Client: My target is the MD-2-related lipid-recognition domain-containing protein from Strigamia maritima: MASKTFSFFALAIIAVFIHSGHADLQYTDCGSKTGTLEKVDMIPPCVTEVCTLPSGQNVTIKLTFKSNEVAKSVTAVVHGLIGGLPFPFPLPNPNACQDSGLTCPLQASTEYQYHEELPILSSYPKLAVTIKYELVDENKEDIVCVEIPSQIK

The starting minibinder is: NLEEFKEQARLIVEFYYALLEDMEQSGGASEEEIEEFKRNFRERYREYLEKKRKKMERERREAEQ

Folding the sequences together gives this model.
């Protein structure tokens, strides 16, 4: 009389763990103004609340967003927040209009997928850092702003 | 908690020097940009230290009440 209920509970528990283990990257929207951030992805994938930034490797950041404006140009601005202090985090290609998956000018009400590599130099200390990733328009206004809690390992 | 502050402050300075070295070696930053980076770090680090000092004083005062 109760044998079938065990199967349903087991499946539900497994599904919850699978979804939690493969959940989307945890981020905070830090002030997206002229765009709507829809998804953040990372390669290597982030599978915990704090993302690992492997020392000596490049990490790919992907931002899926909808632009709510026509933006003539898009610049990527990256900071590492350590103890609340913002440090510029070097980005080899800050021009998001080139080789980043965007076609400028951006159109209003249009979805885009941005991608770029973020080098984690071996000279960086192994510390907790929050990555603040901004895409700004020609007026220095945030299209999107995301904060990603991370640890350099 | 004093030891955590000291370690964080050390790592902040260590990261600053790592970034400064990268800027100087890569050649992507002008001499003026490097000097502005140094100046901005000094000011922000002073503000960080003062914020931590005020936090510790506030916590000490609250513990005494």
């Amino acid at each position: 009389m109760a044998s079938k209920t065990f199967s349903f509970f087991a499946l539900a528990i497994i599904a919850v763990f699978i979804h939690s283990g493969h959940a989307d990257l945890q981020y905070t929207d830090c002030g997206s103004k002229t765009g709507t951030l829809e998804k953040v992805d990372m390669i290597p994938p982030c599978v915990t609340e704090v993302c690992t930034l492997p020392s000596g490797q490049n990490v790919t950041i992907k931002l899926t967003f909808k632009s709510n404006e026509v933006a003539k140009s898009v610049t990527a601005v990256v900071h590492g927040l350590i103890g609340g202090l913002p440090f510029p985090f070097p980005l080899p290609n800050p021009n998001a209009c080139q080789d980043s998956g965007l076609t400028c000018p951006l159109q209003a009400s249009t979805e885009y997928q941005y991608h770029e590599e973020l080098p984690i130099l071996s000279s960086y200390p192994k510390l907790a850092v929050t990555i603040k990733y901004e895409l700004v328009d020609e007026n220095k206004e945030d299209i999107v702003c995301v904060e990603i809690p991370s640890q350099i390992k | 908690n004093l030891e955590e502050f000291k370690e964080q402050a050390r790592l902040i300075v260590e990261f600053y020097y790592a970034l400064l070295e990268d800027m100087e070696q890569s050649g992507g930053a002008s001499e003026e940009e490097i000097e502005e980076f140094k100046r901005n770090f000094r000011e922000r680090y002073r503000e960080y230290l003062e914020k931590k000092r005020k936090k510790m004083e506030r916590e000490r005062r609250e513990a005494e009440q």

Where do they meet?

Consultant: At a largely hydrophobic site spanning target residues 82–92 and 121–127. Binder helix 1 faces target I82, F87, F89, Y124 and P125, while helix 2 lies along target L85 to P88. All structures and binding effects here are predictions, plausible guesses rather than measurements.

Client: In the first trial, does F15->M weaken or strengthen the binder's grip?

Consultant: It is predicted to strengthen it greatly, and becomes the baseline. In helix 1, M15 keeps the phenylalanine's contacts with target I82, F87, F89, Y124 and P125 and adds L127. Binder I12 also reaches target L85. A flexible hydrophobic chain probably fits this cluster better than a rigid ring.

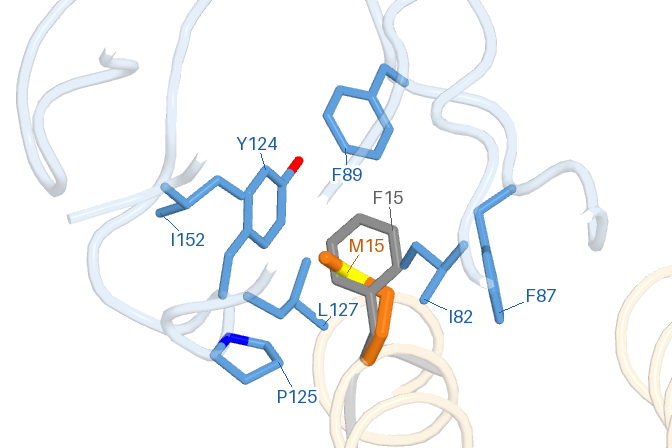
F15->M among target I82, F87, F89, Y124, P125 and L127, with the old side chain gray, the new one orange and the target's residues blue. Only one of the repeated predictions is pictured each time, with dashes for its possible hydrogen bonds; some don't hold up in repeat predictions, and the text doesn't count them.

Client: How would the binder fare with L19->T and D22->N?

Consultant: Likely better, so both are carried forward. In helix 1, position 19 trades target F87 and Y124 for P88, while N22 stays against target L121. Binder F37 gains target F87, though M15 loses target L127 and I12 loses L85 and F87. A smaller side chain at 19 or removing a charge beside a leucine may help, but neither is tested alone.

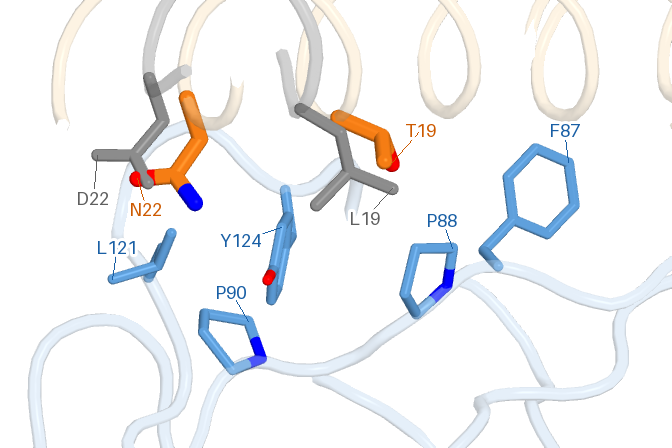
L19->T and D22->N near target F87, P88, L121 and Y124.

Client: True or false: A29->S with E43->K changes binding very little.

Consultant: True, as modelled. Neither loop position 29 nor position 43 in helix 2 holds a steady target contact, before or after. The baseline stays.

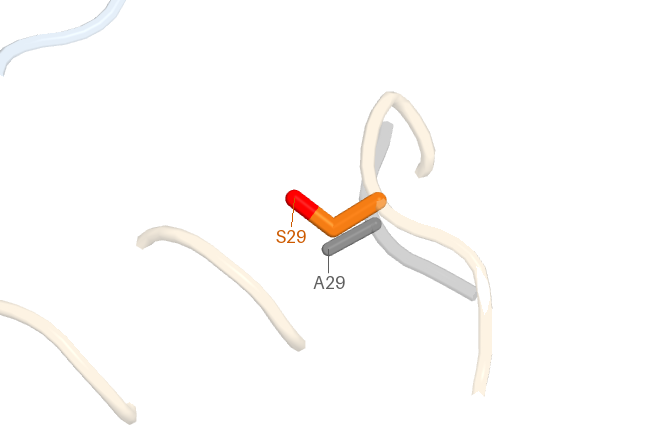
The A29->S site, with no target residue close enough to draw.

Client: Is A29->S alone beneficial?

Consultant: No, its predicted effect is negligible. The added hydroxyl finds no lasting partner on the target, and alanine stays.

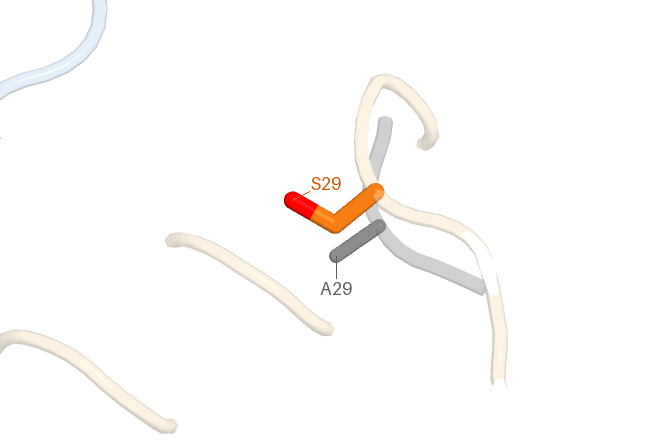
A29->S, with no target residue in drawing range.

Client: Do I12->R, E14->K, F37->Q and Y45->L weaken or strengthen the grip?

Consultant: They weaken it severely in the prediction, leaving no reliable placement. In the baseline, these binder positions touch target I82, P125, F87 with P88, and L85, respectively. Putting arginine and glutamine against hydrophobic surfaces is a plausible cause, but no single substitution can be blamed.

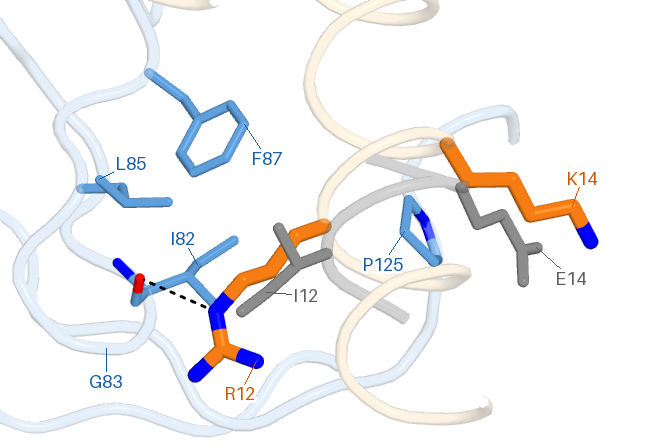
I12->R and E14->K near target I82, L85, F87 and P125.

Client: How would Y16->R with F41->W compare with the baseline?

Consultant: Likely worse. Position 16 in helix 1 only grazes target F87 either way, and W41 in helix 2 keeps target L85 and F87. Binder R44 and Y45 lose target L85, despite gains elsewhere, including a hydrogen bond from binder N22 to target Y124. The larger ring may displace its neighbours, though the arginine could also be responsible.

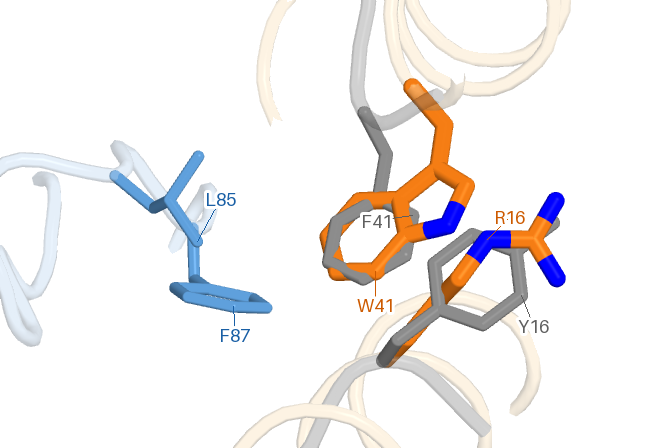
F41->W and Y16->R beside target L85 and F87.

Client: True or false: A18->V with N22->Q makes little difference.

Consultant: True, by prediction. In helix 1, V18 adds target Y124 to alanine's contact with S123, and the longer Q22 moves from target L121 to P90. The rearrangement brings no net advantage, so neither is kept.

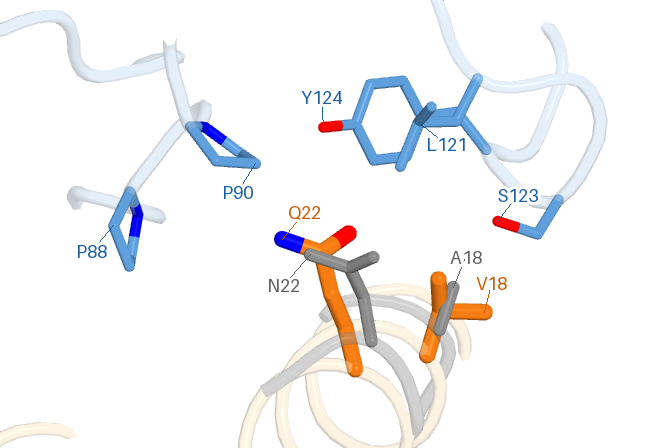
A18->V and N22->Q near target P90, L121, S123 and Y124.

Client: Does Q8->N help engage the target?

Consultant: No, it is expected to be inconsequential. Q8 in helix 1 merely brushes target I82 and G83, so losing that touch with a shorter amide seems to cost little.

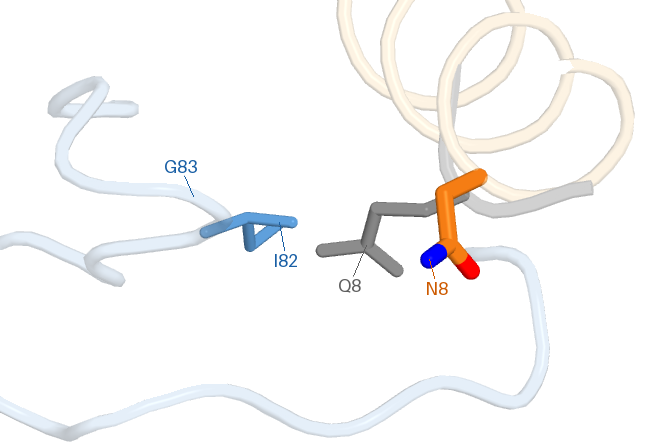
Q8->N near target I82 and G83.

Client: Do M15->I, F37->P, F41->W and Y48->W tighten or loosen the hold?

Consultant: They are predicted to loosen it drastically, with no dependable bound arrangement. Isoleucine puts a branched chain into methionine's cluster, proline removes the ring against target F87 and P88 and may distort helix 2, and both tryptophans add bulk near target L85. Any of these could contribute.

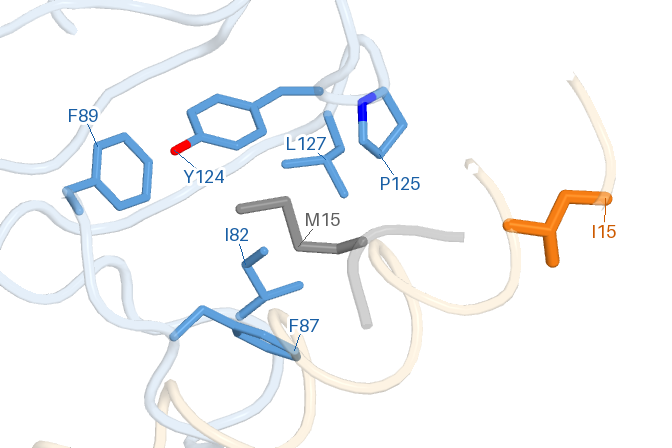
M15->I laid onto the earlier pose, among target I82, F87, F89, Y124 and P125.

Client: How would the binder do with A18->I and Q25->E?

Consultant: Likely on par with the baseline, which stays. I18 touches target S123 and Y124, as valine does, while position 25, also in helix 1, remains clear of the target. Binder L11 gains target P125, and binder N22 loses target L121.

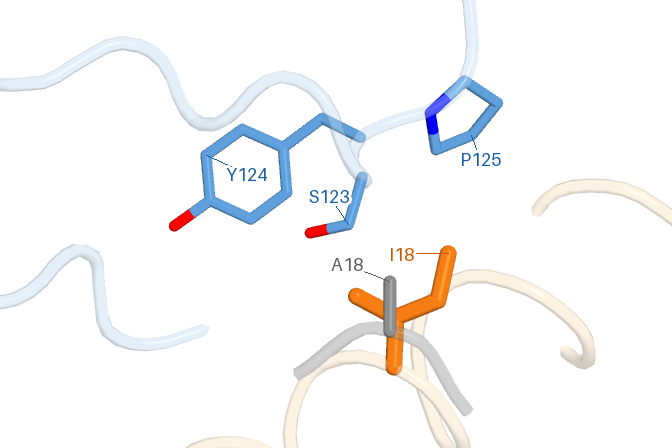
A18->I beside target S123, Y124 and P125.

Client: True or false: R44->D hardly changes binding.

Consultant: True, as computed. This helix 2 position keeps target L85 and loses P86. Tolerance of a shorter, oppositely charged side chain suggests that the arginine contributes little.

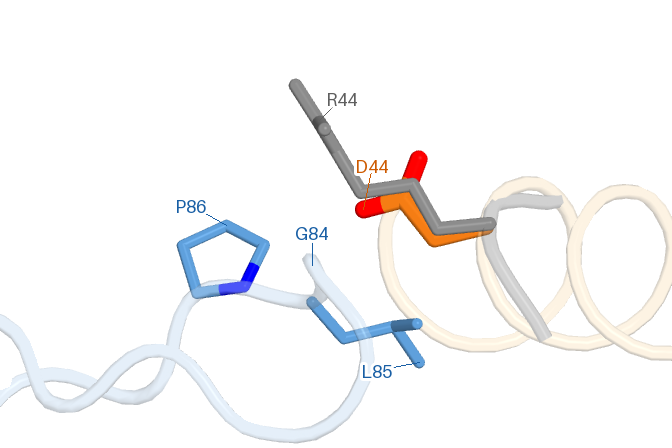
R44->D near target G84, L85 and P86.

Client: Can M15->R with F41->H be regarded as beneficial?

Consultant: No, the pair is predicted to be highly detrimental, and the binder finds no convincing position. Arginine would bring a charge into methionine's hydrophobic cluster, and histidine a more polar ring against target L85 and F87. Both seem poor matches, but their effects cannot be separated.

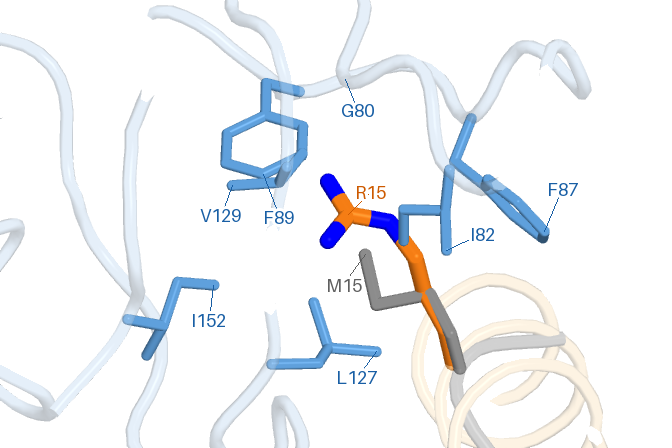
M15->R laid onto the earlier pose, among target I82, F87, F89 and L127.

Client: Do I12->T and F37->D weaken or strengthen the grip?

Consultant: The predicted grip is much weaker, and the placement becomes uncertain. Binder I12 covers target I82, and binder F37 covers target F87 and P88. Smaller polar replacements probably leave those surfaces poorly matched.

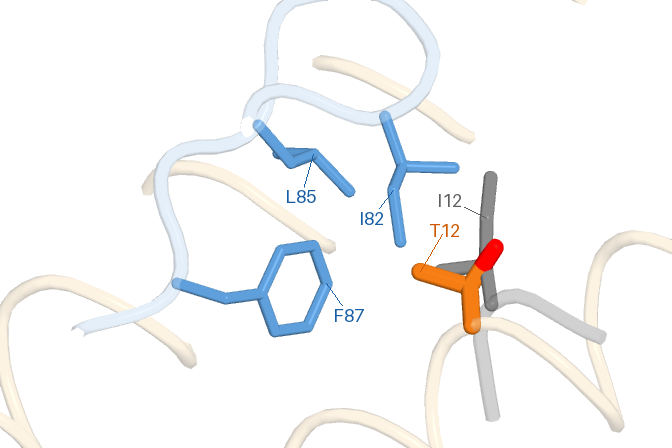
I12->T near target I82, L85 and F87.

Client: How would G28->L, Y45->F, R46->P and E50->K fare together?

Consultant: Likely better, and all four enter the baseline. In the binder's loop, L28 reaches target P90 and P92, where glycine has no steady contact. In helix 2, F45 only skims the tyrosine's partner, target L85, and positions 46 and 50 stay off the target. Binder I12, T19 and M23 gain target L85, F87 and P88, respectively, while binder F41 and R44 lose some packing. Leucine against proline rings is an appealing explanation, but it is not isolated.

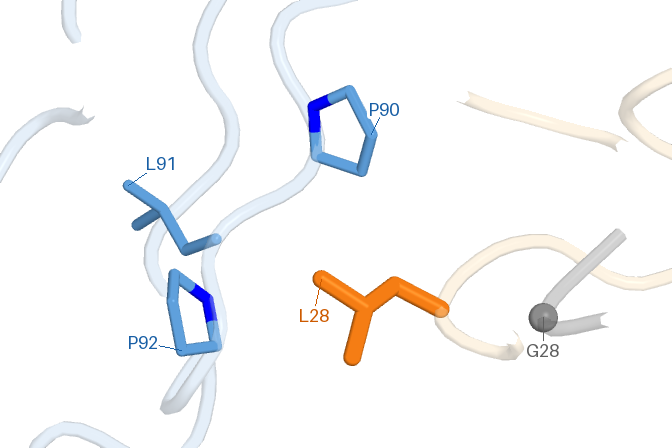
G28->L beside target P90, L91 and P92.

Client: True or false: Y48->F leaves binding much the same.

Consultant: True, in the prediction. Either ring in helix 2 rests on target G83 and L85, so the hydroxyl appears dispensable. Binder R44 regains target P86, but the baseline stays.

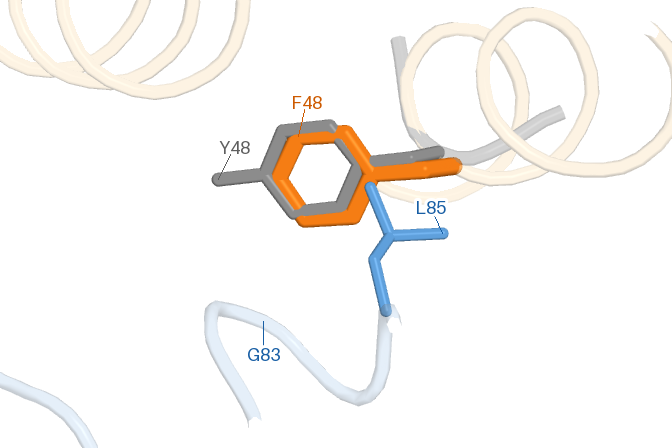
Y48->F against target G83 and L85.

Client: Is A18->V beneficial on this baseline?

Consultant: No, it is modelled as neutral. Alanine now touches both target S123 and Y124, and valine's extra bulk finds no new partner.

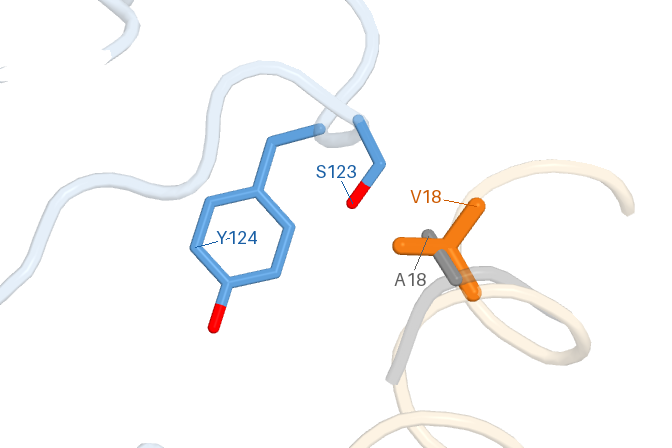
A18->V beside target S123 and Y124.

Client: Does A18->D weaken or strengthen the grip?

Consultant: It is predicted to weaken it sharply. D18 loses target S123 and Y124, and helix 1 shifts its contacts: binder L11 trades target L127 for P125, and binder E14 loses P125. Since alanine, valine and isoleucine are tolerated here, the likely problem is a charged group that is costly to shield from water.

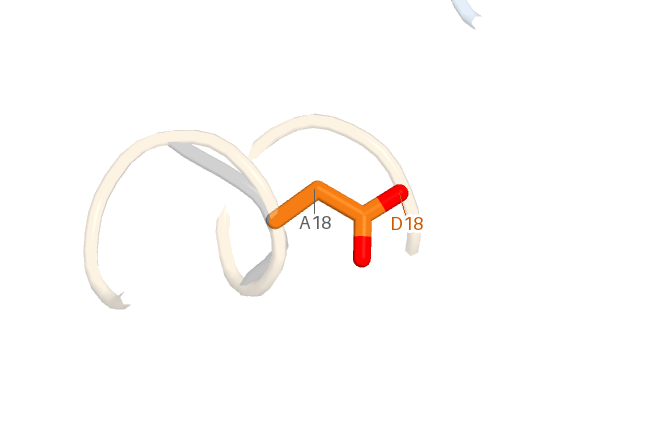
A18->D with the old binder laid onto the new pose and no target residue close enough to draw.

Client: How would the binder fare with F37->L?

Consultant: Likely far worse, with no trustworthy docking. F37 in helix 2 lies against target F87 and P88. Leucine is hydrophobic too, so the ring's size and flat face probably matter. Losing that ring may also help explain the variants carrying glutamine, proline or aspartate here.

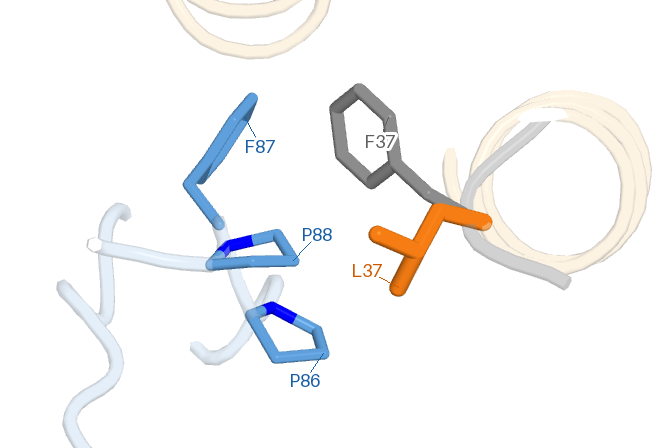
F37->L laid onto the earlier pose, near target P86, F87 and P88.

Client: Which design comes out best overall?

Consultant: The one carrying F15->M, L19->T, D22->N, G28->L, Y45->F, R46->P and E50->K. It is predicted to bind far better than the start, with a confidently modelled interface: NLEEFKEQARLIVEMYYATLENMEQSGLASEEEIEEFKRNFRERFPEYLKKKRKKMERERREAEQ

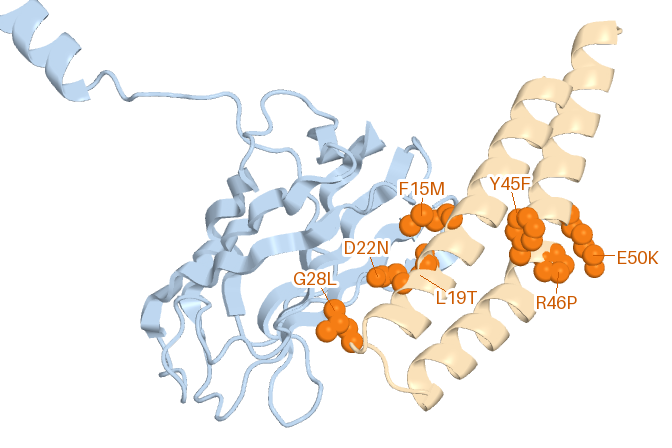
The whole final complex, with the target pale blue, the binder pale orange and side chains that differ from the start as orange spheres.

Client: What does this target want from a binder?

Consultant: The predictions favor hydrophobic side chains of the right shape. The clearest cases are methionine at binder position 15, in the cluster around target F87, F89 and Y124, and phenylalanine at 37, against target F87 and P88. Position 18 suits a small or branched nonpolar residue beside target S123 and Y124.

With evidence only from combined substitutions, they also favor keeping binder I12 against target I82 and F41 against target F87, and using binder T19, N22 and L28 toward target P88, L121 and the P90–P92 loop. Binder position 48 accepts tyrosine or phenylalanine, and 8, 29 and 44 tolerate the changes tried.

Avoid aspartate at 18 and replacing F37, even with leucine. Be wary of polar or charged residues at 12, 15 and 41, and of tryptophan at 41.